# Variants of a minibinder against a Methanobrevibacter DUF357 domain-containing protein

Target, the DUF357 domain-containing protein: MENKERITIDIEKLNKNLNELENLNLNEKEKEVVESAINYREDSKYYLRKKEYFTAIDAIAYAHGLIDSLRIIYDLIK

Starting minibinder: SEVGKELLKQFETPSAIASYFLGKLAEVVALTDDMDIIVSRGEQMYNFLRSNGLTEAAEIFAKKAERLIKKAEEERAAQ

In silico complex, binder last:
Amino acid sequence: MENKERITIDIEKLNKNLNELENLNLNEKEKEVVESAINYREDSKYYLRKKEYFTAIDAIAYAHGLIDSLRIIYDLIK
Amino acid sequence: SEVGKELLKQFETPSAIASYFLGKLAEVVALTDDMDIIVSRGEQMYNFLRSNGLTEAAEIFAKKAERLIKKAEEERAAQ
């Protein structure tokens, strides 16, 4: 899979995961985690536009780590 | 190992695997004030990576996790 395509897919997956959290009553600290993940998603998009593909991949992977940990807490993944 | 192979398929590079685990640790830092818990989770993640043959990812993770943990310690000490 090409780096550009992989990064785009990973961004789209994060957006789906973020949408799952929108209907939950997140506390203030958890909302800050979501904000951080969104910021790293935007960093990933920025580095993708600059063709810095490995930096973009690392940024979106970090965002996925933040969100997957929340998804575990809310029993959305096993 | 099978777990190591699956993580490489999903993230493809040691750096991306380390970044994923750093995000998991950052979530722990955001949700708890207990530095003993934060350090323990970081050690568990490092040991998990090492035990699954992801040595390069583990070393990248350890270096960056150390900075994240130090920052968390400083922020709590300033309160």
């Amino acid at each position: 899979m090409e780096n550009k395509e992989r990064i785009t897919i990973d961004i789209e997956k994060l957006n789906k995961n973020l949408n799952e959290l929108e209907n939950l009553n997140l506390n203030e600290k958890e909302k800050e985690v979501v904000e951080s993940a969104i910021n790293y998603r935007e960093d990933s998009k920025y580095y993708l536009r600059k063709k810095e593909y490995f930096t973009a991949i690392d940024a979106i992977a970090y965002a996925h780590g933040l969100i997957d940990s929340l998804r575990i807490i809310y029993d959305l993944i096993k | 190992s099978e777990v190591g192979k699956e993580l490489l398929k999903q993230f493809e590079t040691p750096s991306a695997i380390a970044s994923y685990f750093l995000g998991k640790l950052a979530e722990v830092v955001a949700l708890t004030d207990d530095m003993d818990i934060i350090v323990s989770r970081g050690e568990q993640m490092y040991n998990f990576l090492r035990s699954n043959g992801l040595t390069e990812a583990a070393e990248i993770f350890a270096k960056k996790a150390e900075r994240l943990i130090k920052k968390a310690e400083e922020e709590r000490a300033a309160q």

All structures and changes in binding were computed, and none was checked by measurement.

## Helix 2 and the preceding loop

Trial 1 made L22->V in helix 2 of the starting binder, where the leucine rested against target Y62. This mutation was expected to weaken the complex greatly, and the starting design remained the current lead. The variant could not be placed reliably on the target. Valine is shorter than leucine and less suited to a helix, so it may have lost reach to the aromatic ring or unsettled the backbone.

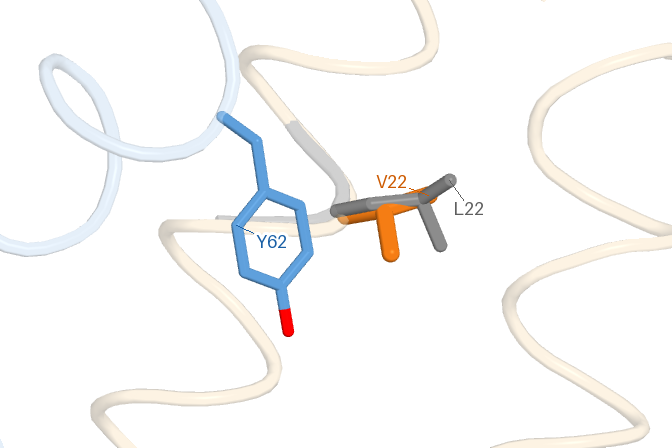
L22->V overlaid on the earlier design's pose beside target Y62, with the old side chain gray, the new one orange and target residues blue. Here and below, any dashes link polar atoms that lie close in one sampled model; the discussion ignores those that don't recur across predictions.

Trial 2 made S19->M, replacing a serine that lay against target D58. What the mutation did, in the prediction, was boost binding substantially, and it was carried forward in the current lead. The methionine kept the contact with target D58 and also reached target Y62, while binder E27 gained a hydrogen bond to target S69. The long, flexible nonpolar side chain probably covered aromatic surface that serine had left open.

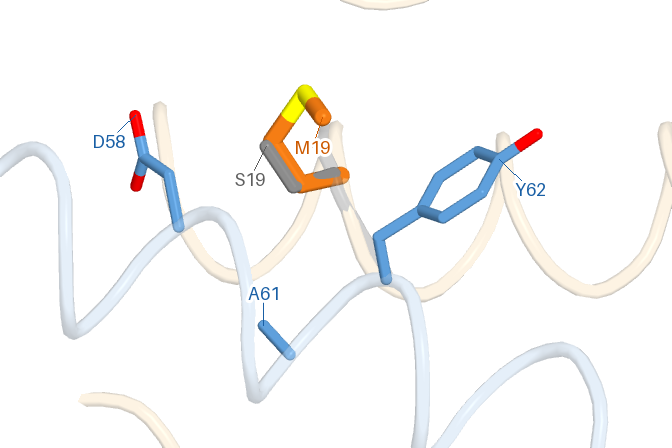
S19->M with target D58, A61 and Y62.

In trial 3, A16->R changed a helix 2 residue whose backbone was hydrogen-bonded to target D58. The modelled variant seemed to bind far less strongly than the current lead and was set aside. The arginine formed a salt bridge with target D10 and touched target I57, but also lay against the positively charged target R6, and binder F11 lost contact with target A61. Charge repulsion and crowding likely outweighed the new ion pair.

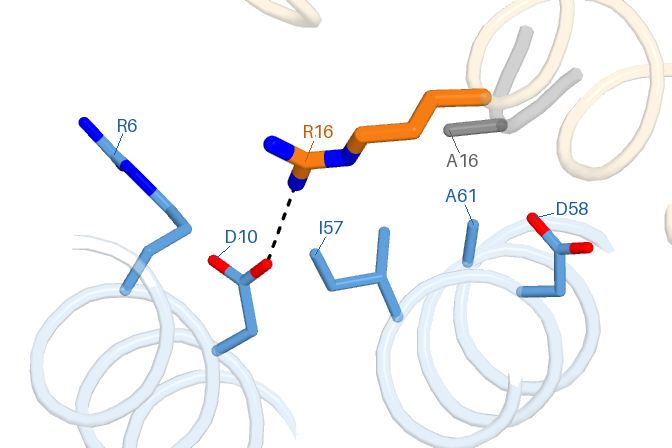
A16->R with target R6, D10, I57, D58 and A61.

Trial 4 returned to the leucine beside target Y62 with L22->K. Introducing lysine was predicted to lower binding sharply, so leucine stayed. No dependable bound arrangement emerged. Together with the valine result, this suggested that the site needed both the reach and the nonpolar character of leucine.

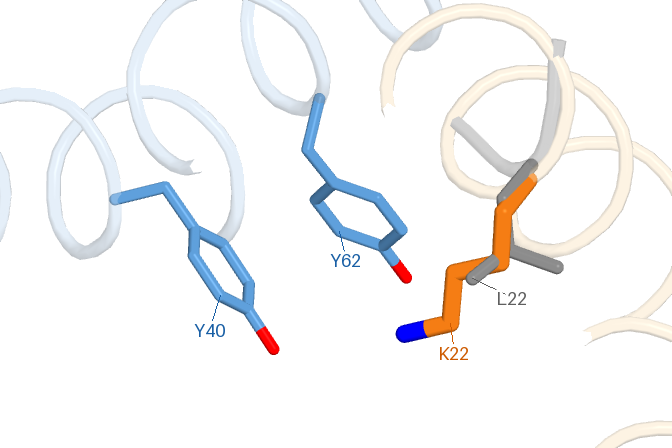
L22->K overlaid on the earlier design's pose, with target Y40 and Y62.

Trial 5 made E12->D in the loop before helix 2, where the glutamate lay along target R6 and formed a salt bridge with it. The mutation was expected to leave the strength of the complex about unchanged and was not kept. Aspartate retained the salt bridge without the packing, and binder F11 gained a contact with target H64. Either acidic side chain apparently sufficed to pair with the arginine.

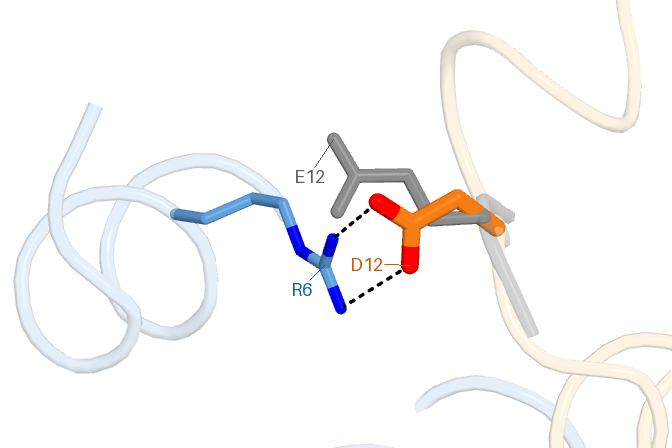
E12->D with target R6.

## The surface around target G65, and helix 1

In trial 6, Y20->Q replaced a helix 2 tyrosine that covered target A61, H64, G65 and D68 and was hydrogen-bonded to that aspartate. Its computed effect was to reduce binding greatly, and the tyrosine was retained. The variant's position on the target was uncertain. Glutamine can form hydrogen bonds, but it probably could not replace a broad ring lying over the small alanine and glycine of the target helix.

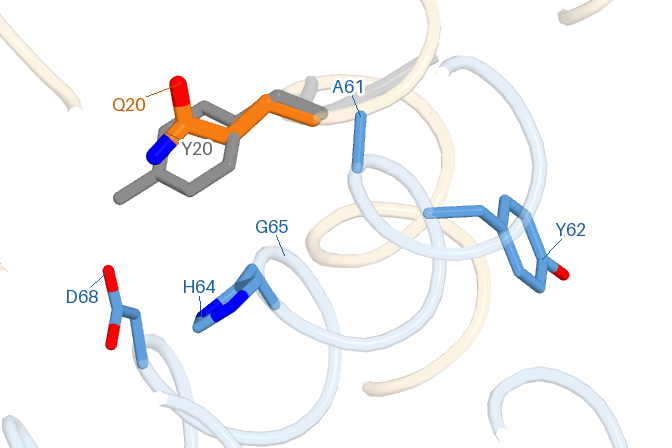
Y20->Q overlaid on the earlier design's pose, with target A61, H64, G65 and D68.

Trial 7 made K24->A one helical turn further along, where the lysine touched target G65. The variant seemed, in the prediction, to bind about as strongly as the current lead and did not replace it. Alanine made the same contact, suggesting that the lysine's long chain and charge added little.

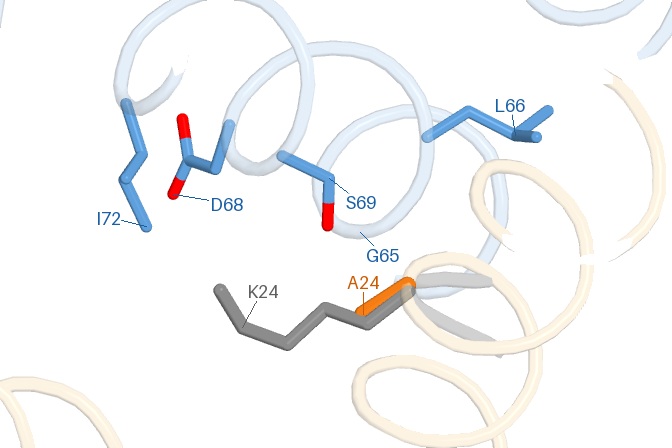
K24->A with target G65, D68, S69 and I72.

Trial 8 made Q10->N in helix 1, at a residue joined to target R6 by a backbone hydrogen bond. Introducing asparagine was predicted to leave binding essentially intact, and the current lead stood. The new residue only grazed target R6, so the hydrogen bond was probably a minor contribution.

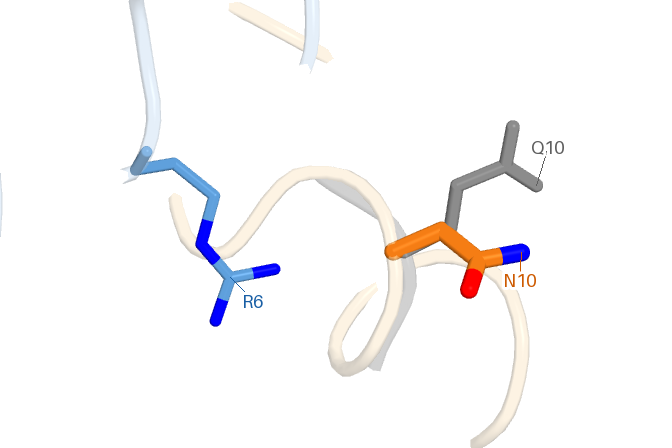
Q10->N with target R6.

In trial 9, G23->Y replaced a helix 2 glycine that lightly brushed target Y62, G65 and L66. The mutation was expected to weaken the complex severely and was dropped. The model gave no reliable placement for the variant. Glycine likely let the binder and target helices approach closely, leaving no room for an aromatic ring.

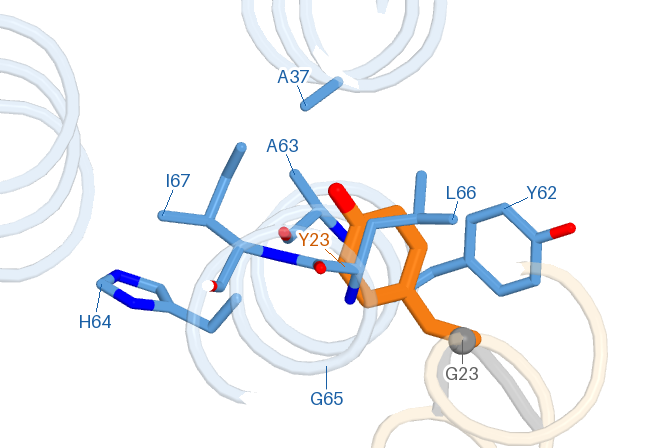
G23->Y overlaid on the earlier design's pose, with target Y62, G65 and L66.

## Helix 2 along target V33, Y62 and L66

Trial 10 made L31->F near the end of helix 2, where the leucine sat against target K29 and E30. What the mutation did was reduce predicted binding markedly, and it was not kept. Phenylalanine retained those neighbours and added target V33 and L70, while binder E27 lost its hydrogen bond to target S69. These contacts did not readily explain so large a loss, although the rigid ring may have disturbed the fit of the helix end.

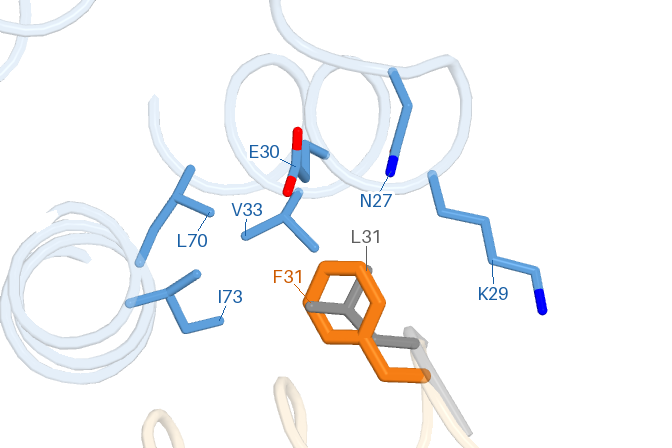
L31->F with target K29, E30, V33 and L70.

In trial 11, M19->V shortened the side chain that spanned target D58 and Y62. The modelled variant appeared to bind much less strongly than the current lead, so methionine remained. Its contacts could not be assigned with confidence. Valine, like the original serine, was probably too short to cover the tyrosine, implying that nonpolar character alone was not enough.

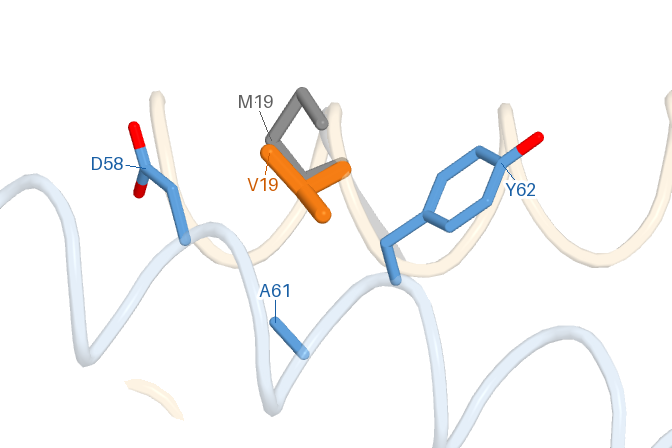
M19->V overlaid on the earlier design's pose, with target D58, A61 and Y62.

Trial 12 made A26->E at another helix 2 residue touching target Y62. Introducing glutamate was predicted to lower binding steeply, and alanine was retained. No trustworthy model of the complex resulted. A larger, charged side chain may have crowded the tyrosine or been partly buried without a compensating charge.

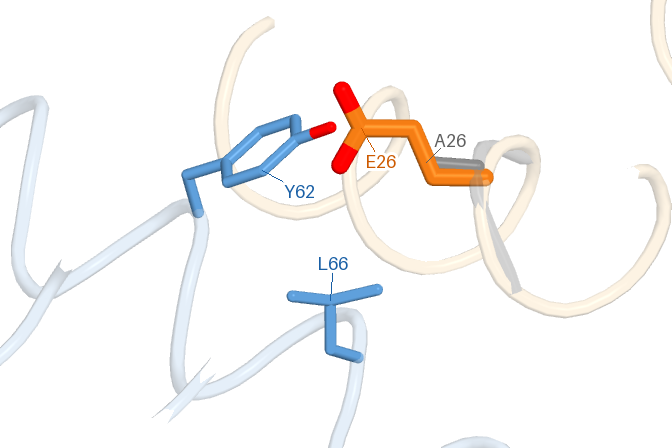
A26->E overlaid on the earlier design's pose, with target Y62 and L66.

In trial 13, E27->A removed a glutamate that contacted target V33, L66 and S69 and was hydrogen-bonded to the serine. The mutation was expected to strengthen the complex, and it joined S19->M in the current lead. Alanine touched only target L66, and binder D33, in the following loop, gained a salt bridge with target K29. Holding a carboxylate against a largely nonpolar patch had probably cost more than its hydrogen bond returned, and the new salt bridge may also have helped.

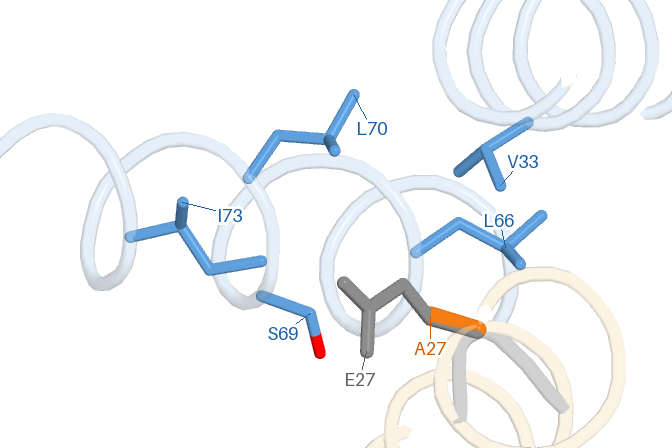
E27->A with target V33, L66 and S69.

## The middle of helix 2 and the helix 1 contact

Trial 14 repeated Y20->Q, now alongside binder A27, again removing the ring over target A61, H64, G65 and D68 and its hydrogen bond to the aspartate. Its computed effect was to reduce binding, and the tyrosine stayed. Glutamine contacted only target A61, while binder F11 came away from that alanine and binder E12 lost its packing against target R6. The tyrosine therefore appeared both to supply contacts and to help seat the neighbouring part of the binder.

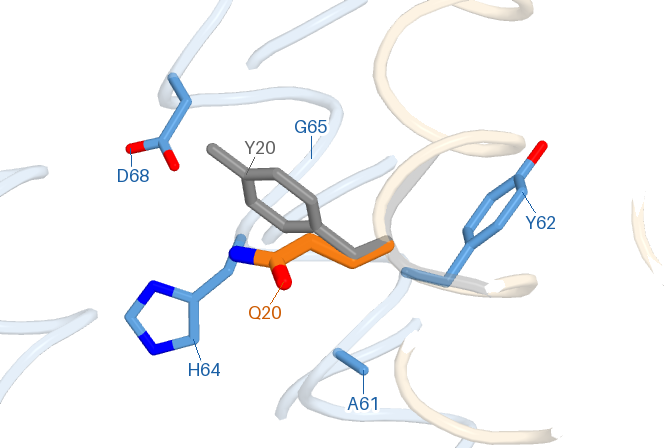
Y20->Q with target A61, H64, G65 and D68.

Trial 15 made G23->I at the glycine that skimmed target Y62, G65 and L66. In the prediction, the variant seemed to bind far less strongly than the current lead, and it was discarded. Its binding mode was unresolved. The branched side chain probably held the helices apart, as inferred for tyrosine.

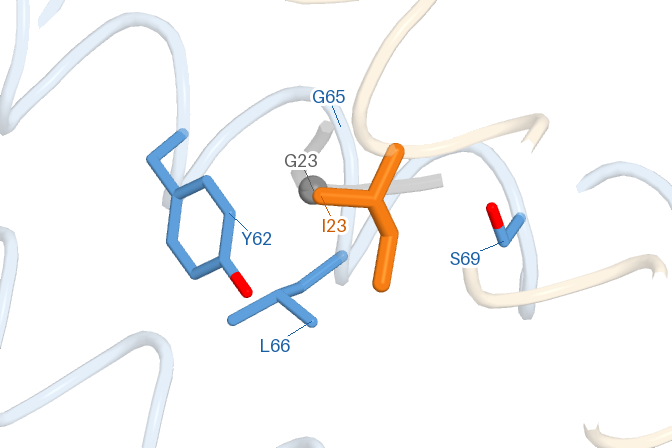
G23->I with target Y62, G65, L66 and S69.

Trial 16 repeated G23->Y in the current lead, where the glycine still made only glancing contact with target Y62, G65 and L66. Introducing tyrosine was again predicted to lower binding greatly, and glycine was kept. Once more the variant had no well-defined position on the target. The smaller side chain at binder position 27, one turn away, had apparently not made room for the ring.

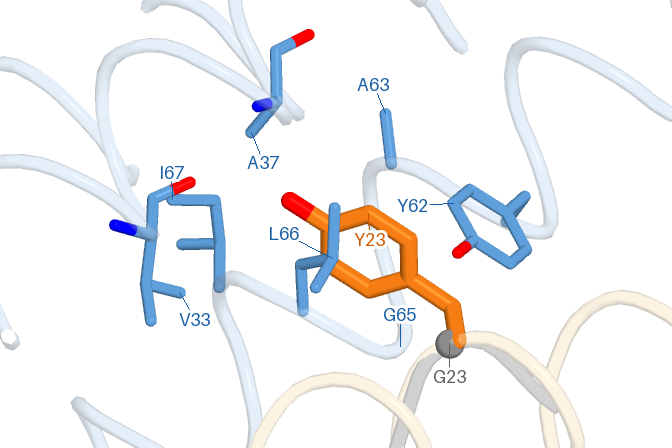
G23->Y overlaid on the earlier design's pose, with target V33, Y62, G65 and L66.

In trial 17, Q10->Y replaced the helix 1 glutamine whose backbone was hydrogen-bonded to target R6. The mutation was expected to leave the complex about as stable as before and was not adopted. Tyrosine preserved the backbone bond. As with asparagine, the identity of this side chain seemed to matter little.

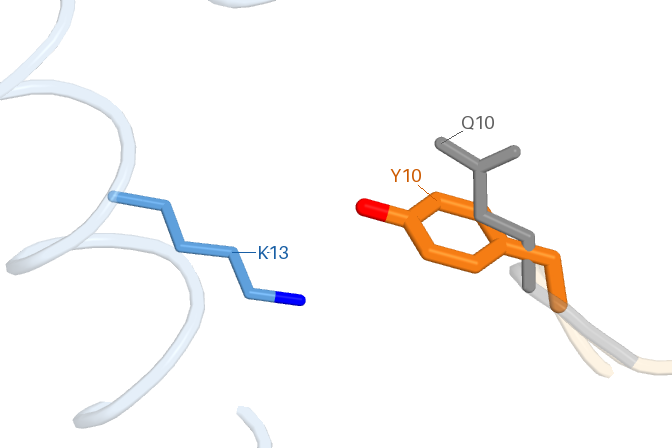
Q10->Y with target K13.

## The interface as a whole

The best design carried S19->M/E27->A and was predicted to bind far more strongly than the starting design, with a confidently modelled interface.

Final sequence: SEVGKELLKQFETPSAIAMYFLGKLAAVVALTDDMDIIVSRGEQMYNFLRSNGLTEAAEIFAKKAERLIKKAEEERAAQ

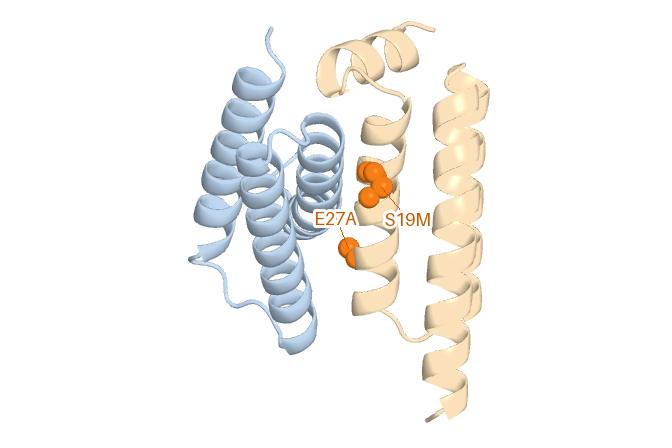
The final complex, with the target pale blue, the binder pale orange and the side chains changed by S19->M/E27->A as orange spheres.

The predictions favored a binder whose helix 2 lay close along the target surface from D58 to D68. On the binder, this called for a long, flexible nonpolar side chain at position 19, leucine at 22 and alanine at 26, all meeting target Y62. Binder Y20 supplied a broad ring over target A61, H64 and G65 and a hydrogen bond to target D68. Small residues were preferred at binder position 23, where glycine faced the target helix, and at 27, where alanine met target L66. Leucine was preferred to phenylalanine at 31.

At the edges, the acidic binder residues E12 and D33 paired with target R6 and K29, respectively. Aspartate served about equally well at binder position 12, and positions 10 and 24 tolerated the replacements tried. The predictions disfavored bulk at binder position 23, shorter side chains at 19, 20 and 22, lysine at 22, glutamate at 26 or 27, and arginine at 16 beside target R6.